User: How can a small helical binder cover a site that mixes exposed hydrophobic side chains with charged and polar ones? My target is a pyridoxamine 5'-phosphate oxidase family protein from a Clostridiales bacterium, possibly a single domain of it.

Target: MSKIMKPDELRRHIKNFLSGNRFGSLGTCMNNMPRSSPVQYFLGQDLEIYILSAGGTKFQYIQHNPNVCLLVNTEYTNYTRIEGVQVFGRAVTSEEEPRLLHEAMEFCPDCHTIESLKDTIKVIKIIPEEIIYLNSRETGDRTKQVLTKEHITRQKTQFDRELVFQ

Starting 84-residue minibinder: MSLFEALEENFDEEGAEIYKELVKYLRENAPDVAKAMFGDDDDDDLDDAERKRKLRLLIMLLFIFMDDFDELKLKVIRKLKKLQ

Modelled complex:
């Protein structure tokens, strides 16, 4: 491996990638039957993820099994170069926690344009537990780097924040 | 740049077809929303910022209201990812 990022640096790369892409494939599972759904998402605090939806089967799947995986990746245009993130976590929906709609709208881009529809909109919130990052686009290095749960939500001390150099 | 910004900067014939499909879908499946967006305003004279805002809104509504395997969702995702 030519370079392994420290957790704070890895977290920043993951956040930048997720913020720039906005679209992914959501994996859910119920009774040992997996399902993959195309979704649009946006970030909240601590790399938490919100998905707005009027409903659908993914809500039933999450109600039975909250374990989910969100895959976000670039179009594969070079066989040896890709960038992607797998977010493993647990999902909760506004069907169980109605406050999630208000919470999501505070982070939603362009939320004013859908205010009149909020009674028909539901939310999926993903609380990440492990995030796998791969970026081979600069060096061709395919080593996966893992951000563990303890580093997803933890804020660095002032000393640690100022020392990230490469 | 964000995927939305990339789509708007690279708006081409395929992008124009997607825009028309989004408008038609909204008019057929959410007429009250379509009236709020198109029925009161002259969409033909929108400036670039307003056109980009409307495109972003249409894509957001697509993902909120359409089925997971909707052909239009897949077209939008494919187009956006090619711009990366």
């Amino acid at each position: 491996m030519s370079k392994i990022m420290k957790p704070d640096e890895l977290r920043r790369h993951i956040k930048n990638f997720l913020s720039g892409n906005r679209f992914g494939s959501l994996g859910t599972c119920m009774n040992n039957m997996p399902r993959s759904s195309p979704v649009q998402y946006f970030l909240g605090q601590d790399l938490e993820i919100y998905i707005l939806s009027a409903g659908g089967t993914k809500f039933q799947y999450i109600q039975h099994n909250p374990n989910v995986c969100l895959l976000v990746n670039t179009e594969y245009t070079n066989y040896t170069r890709i960038e992607g993130v797998q977010v493993f976590g647990r999902a909760v929906t506004s069907e169980e926690e109605p406050r999630l709609l208000h919470e999501a709208m505070e982070f939603c881009p362009d939320c004013h344009t859908i205010e009149s529809l909020k009674d028909t909109i539901k939310v999926i919130k993903i609380i990440p537990e492990e995030i796998i990052y791969l970026n081979s686009r600069e060096t061709g290095d395919r080593t996966k780097q893992v951000l563990t749960k303890e580093h997803i939500t933890r804020q660095k001390t002032q000393f640690d924040r100022e020392l990230v150099f490469q | 740049m964000s995927l939305f910004e990339a789509l708007e900067e690279n708006f081409d014939e395929e992008g124009a077809e997607i825009y028309k499909e989004l408008v038609k879908y909204l008019r057929e499946n959410a007429p009250d929303v379509a009236k709020a967006m198109f029925g009161d305003d002259d969409d033909d004279d929108l400036d670039d910022a307003e056109r980009k805002r409307k495109l972003r809104l249409l894509i957001m509504l697509l993902f909120i209201f359409m089925d997971d395997f909707d052909e239009l969702k897949l077209k939008v995702i494919r187009k956006l990812k090619k711009l990366q």

Expert: It has to bury the greasy patches without stranding polar groups. At the start, the binder's fourth helix lies across the target's Phe23, Leu52, Ile114 and Leu117, with its first and fifth helices also meeting Phe23. Every structure and binding outcome here is a computer prediction, not a measurement.

User: Is the I64H variant predicted to gain or lose affinity?

Expert: It is predicted to lose a great deal. Binder Ile64, in helix 4, nestles against the target's Leu52, Ser53 and Ile121, with a backbone hydrogen bond to Ala54. Histidine yields no reliable bound structure, perhaps because its polar ring suits this largely hydrophobic spot poorly.

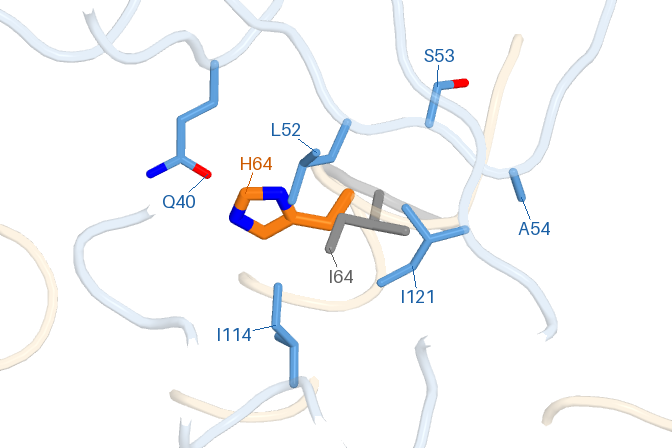
I64H near target Leu52, Ala54 and Ile121, with the old side chain gray, the new one orange and target residues blue. Dashes in these pictures mark polar contacts in a single prediction; only those that persist from model to model count as bonds in the text.

User: Were the binder to carry A36S, K73Q and K75I, how would it fare?

Expert: It is expected to do worse than the running best, still the starting design. Binder positions 36 and 75 stay off the target, while Gln73 in helix 5 sits more fully against target Pro38. Some contacts appear elsewhere and binder Leu3 leaves target Asn21, but nothing clearly explains the decline.

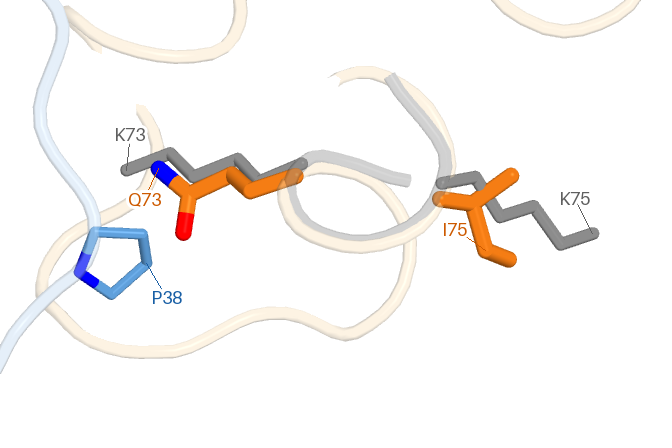
K73Q and K75I, with target Pro38.

User: In the model, do F4M, A36K and A49E leave the target bound more firmly?

Expert: Yes, far more firmly in the prediction, and this becomes the running best. In helix 3, where Ala36 made no contact, Lys36 reaches the target's Ser116 and Leu117 and hydrogen bonds to the Ser116 backbone. In helix 1, Met4 keeps target Phe23 but gives up Arg22. Binder Glu49 stays clear. The lysine's reach may help, though the edits cannot be credited separately.

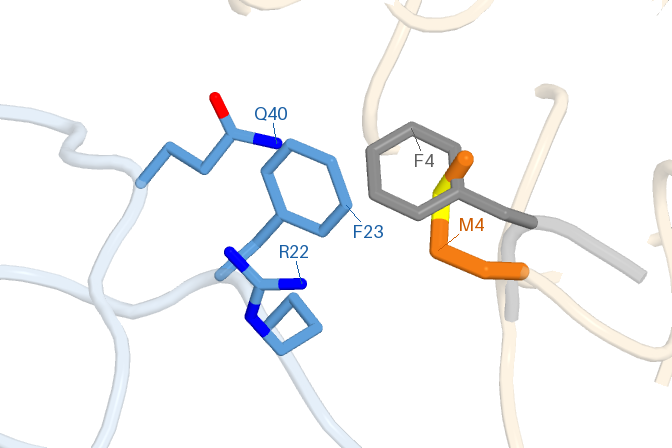
F4M beside target Arg22, Phe23 and Gln40.

User: Are M60L, D68E and K73R expected to increase affinity?

Expert: No, a large decrease is expected, with no dependable placement of the binder. In the running best, Met60 touches target Ile114, loop residue Asp68 forms a salt bridge with target Lys58, and Lys73 rests on target Pro38. The edits conserve charge, so shape or length may be the problem.

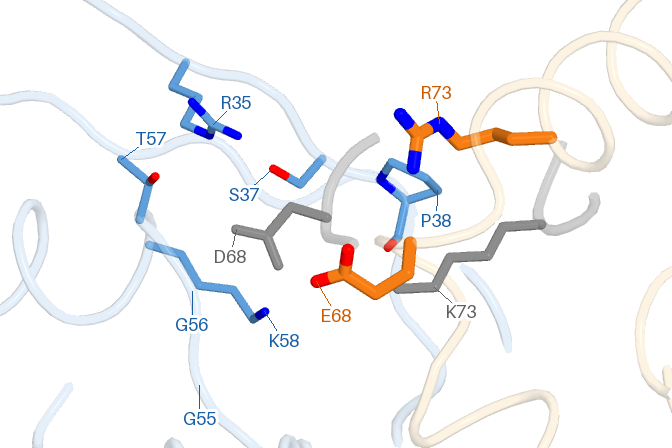
D68E and K73R laid onto the earlier design's pose, near target Arg35, Pro38 and Lys58.

User: Does combining L3F, D68I and L74M improve predicted binding?

Expert: No, the model shows a large regression, and the binder shifts position. Binder residue 3 loses its backbone hydrogen bond to target Gly20. Ile68 touches target Ala54 but cannot pair with Lys58 as aspartate did, and Met74 loses leucine's faint contact with target Pro38.

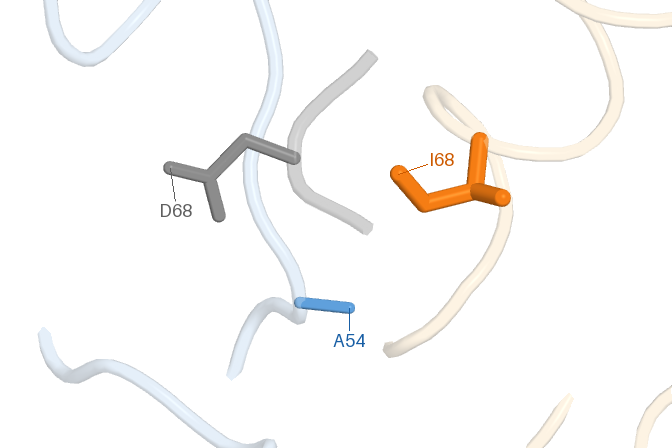
D68I near target Ala54, with the old binder laid onto the new pose.

User: Is L74M alone predicted to bind more tightly, and so worth synthesizing?

Expert: No, it is predicted to bind worse. Leu74 in helix 5 only grazes target Pro38; methionine loses even that, and binder Lys36 slips off target Ser116. The branched leucine may help seat the helix, although such a light contact is a thin explanation.

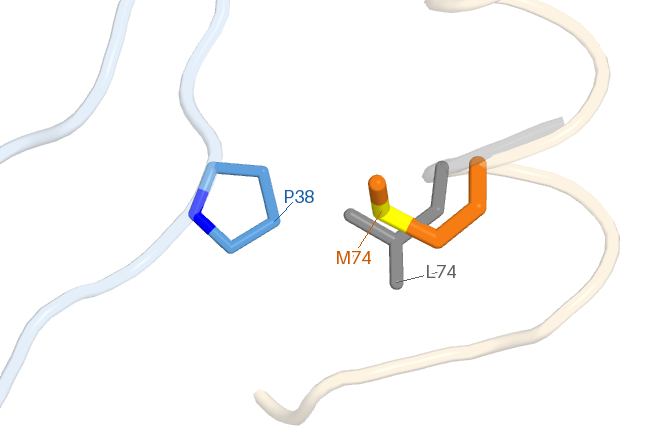
L74M beside target Pro38.

User: Does a variant with S2T, K36A and M60I gain or lose computed affinity?

Expert: It loses heavily in the prediction. Binder Thr2 drops serine's contact with target Gly20, Ala36 cannot reach target Ser116 or Leu117, and Ile60 meets target Asp110 instead of Ile114. Losing the long side chains' grip on that target helix is a plausible cause, despite new contacts elsewhere.

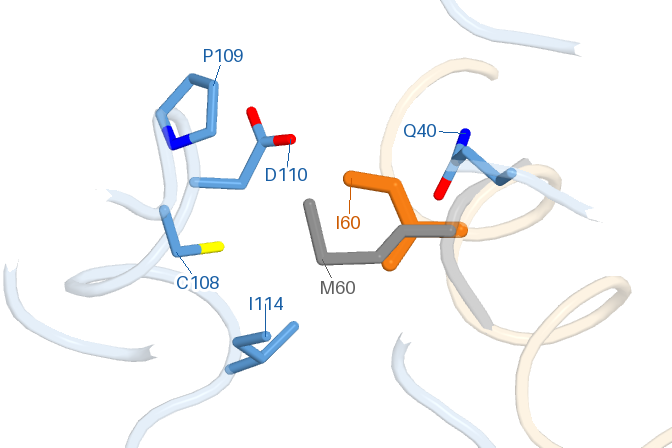
M60I near target Asp110 and Ile114.

User: How would the binder fare with M4A, M37L and L72V?

Expert: Far worse than the running best, by the prediction. Binder Ala4 falls short of target Phe23, and Leu37 in helix 3 merely brushes target Thr113, where methionine lay against Leu117. Binder position 72 remains uninvolved. Both methionines covered hydrophobic surface, so their removal may account for the drop.

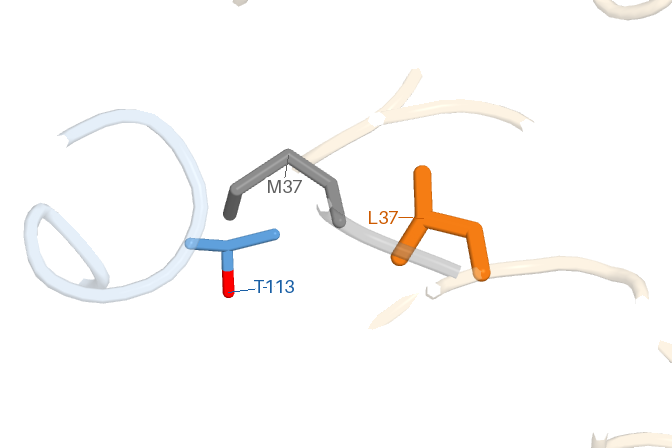
M37L near target Thr113, with the old binder laid onto the new pose.

User: Is R56M predicted to make the binder hold on more firmly?

Expert: No, much less firmly, as modelled. Arg56 in helix 4 forms a salt bridge with target Asp110, whereas neutral methionine makes no lasting contact. Contacts gained elsewhere do not compensate. Since this edit stands alone, it suggests that the charge pair matters considerably.

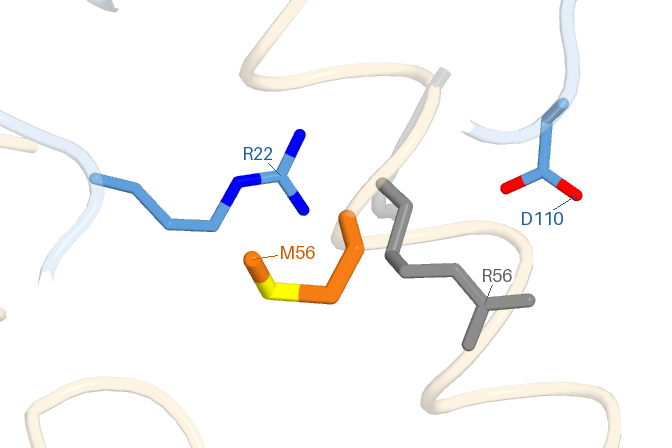
R56M with target Arg22 and Asp110.

User: Is higher affinity expected from L3S, M4F and L46D?

Expert: No, a large decrease is expected. Binder Phe4 regains target Arg22 alongside Phe23, but Ser3 loses the backbone hydrogen bond to target Gly20, and loop position 46 stays away. Serine has the same backbone groups as leucine, so the lost bond may reflect a repositioned helix 1.

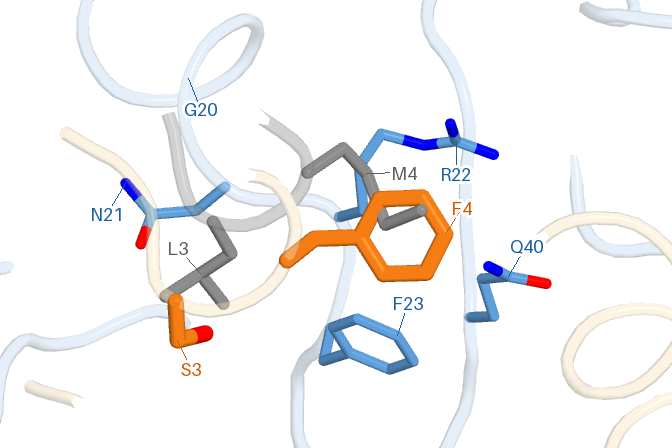
M4F and L3S near target Gly20, Arg22 and Phe23.

User: Do L3Y, M37I and L57Y amount to an improvement?

Expert: No, a large regression is predicted. Tyr57 in helix 4 turns leucine's glancing contact with target Thr113 and Ile114 into a fuller one, hydrogen bonding to the Thr113 backbone. However, binder Tyr3 trades the bond to target Gly20 for contact with Phe23, and binder Ile37 lets go of target Leu117. Those losses may outweigh the gain.

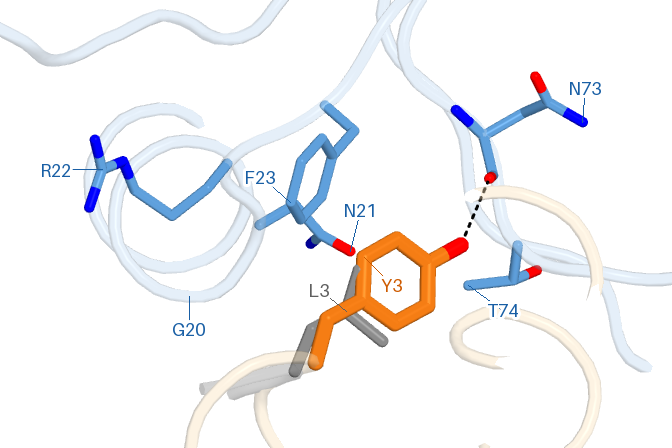
L3Y near target Gly20, Asn21 and Phe23.

User: Is D68G worth making?

Expert: Probably not, as it is expected to bind worse. Glycine removes the binder's contact with target Ser37 and its salt bridge to Lys58. An acid seems suited to this basic patch, and glycine may also loosen the loop.

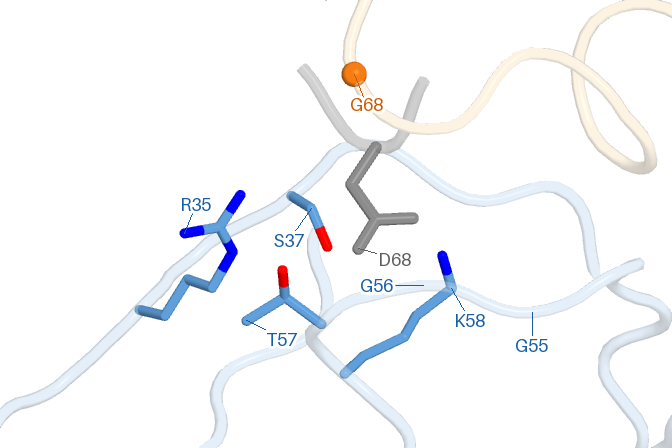
D68G near target Arg35, Ser37 and Lys58.

User: Is modelled affinity gained or lost with V33I, M37F and M60T?

Expert: Much is lost, by the prediction. Binder position 33 still only skims target Leu117. Binder Phe37 keeps Leu117 and adds Thr113, but neighbouring Lys36 loses contacts with target Ser116 and Leu117, possibly crowded by the ring. Binder Thr60 exchanges hydrophobic contact with target Ile114 for a hydrogen bond to Gln40.

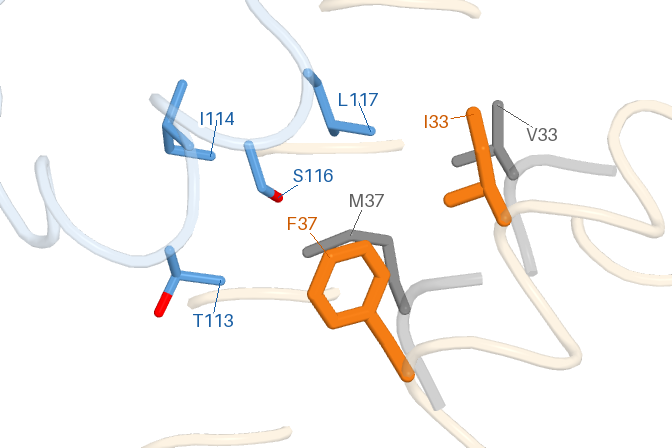
M37F and V33I near target Thr113, Ser116 and Leu117.

User: How would S2D, L3Q and F65Y fare?

Expert: The variant is expected to do better, and it becomes the running best. Binder Asp2 forms a salt bridge with target Arg22, where serine touched Gly20. Binder Gln3 retains the backbone bond to target Gly20, meets Asn21 and hydrogen bonds to the Arg22 backbone. Tyr65 in helix 4 keeps target Ala54 and Leu117 and adds a hydrogen bond to Thr120, although binder Lys36 leaves Leu117. The added polar partners plausibly help, but their shares are unknown.

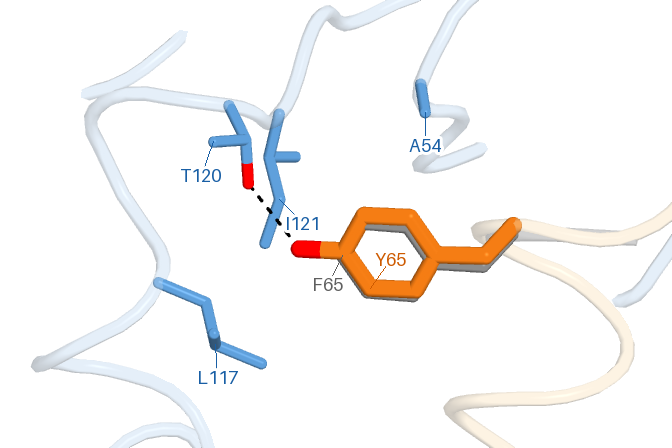
F65Y near target Ala54, Leu117 and Thr120.

User: Is L80A predicted to leave the target more firmly bound?

Expert: Yes, more firmly in the model, so it is carried forward. Ala80 in helix 5 still touches target Phe23. Binder Leu7 and Val76 now reach that ring as Met4 leaves it, and binder Gln3 gains a hydrogen bond to target Asn21. The smaller side chain may let the helices settle closer.

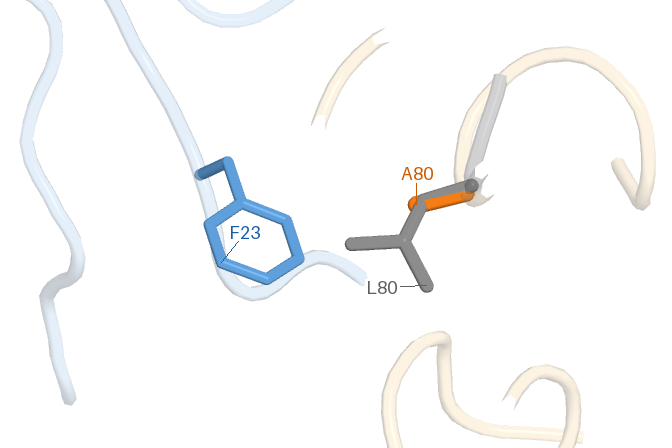
L80A beside target Phe23.

User: Which design is best overall?

Expert: The one carrying S2D, L3Q, F4M, A36K, A49E, F65Y and L80A. It is predicted to bind far better than the start, with a confidently modelled interface.

Final sequence: MDQMEALEENFDEEGAEIYKELVKYLRENAPDVAKKMFGDDDDDDLDDEERKRKLRLLIMLLFIYMDDFDELKLKVIRKAKKLQ

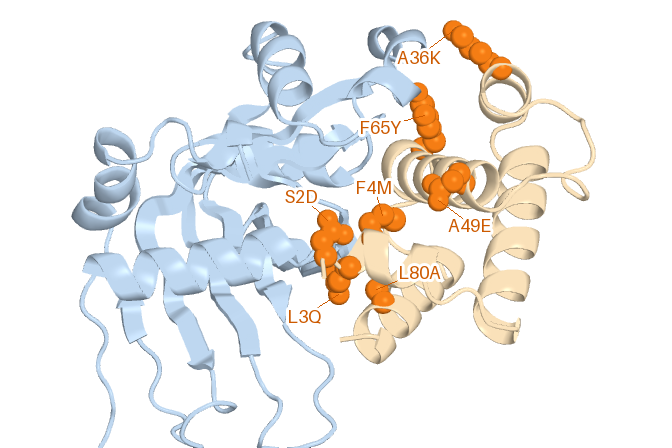
The final complex, target pale blue and binder pale orange, with side chains that differ from the start as orange spheres.

User: What does this target want from a binder?

Expert: The predictions favor a hydrophobic centre edged with matched polar groups. Binder Leu7, Ile59, Phe63, Val76, Ile77 and a small residue at 80 surround target Phe23. Binder Ile64 fits against target Leu52 and Ile121, and Leu74 against Pro38. For charges, they favor binder Arg56 opposite target Asp110, and binder Asp68 opposite target Arg35 and Lys58.

With less certainty, because these positions only changed in groups, they favor binder Met60 and Met37 on target Ile114 and Leu117, Lys36 reaching target Ser116, Tyr65 bonding to target Thr120, and Asp2 and Gln3 along the target's Gly20 to Arg22 loop.

They argue against histidine at binder position 64, methionine at 74, and removing the charge at 56 or 68. Extra contacts alone are a poor guide, since several variants add some and are still predicted to bind worse.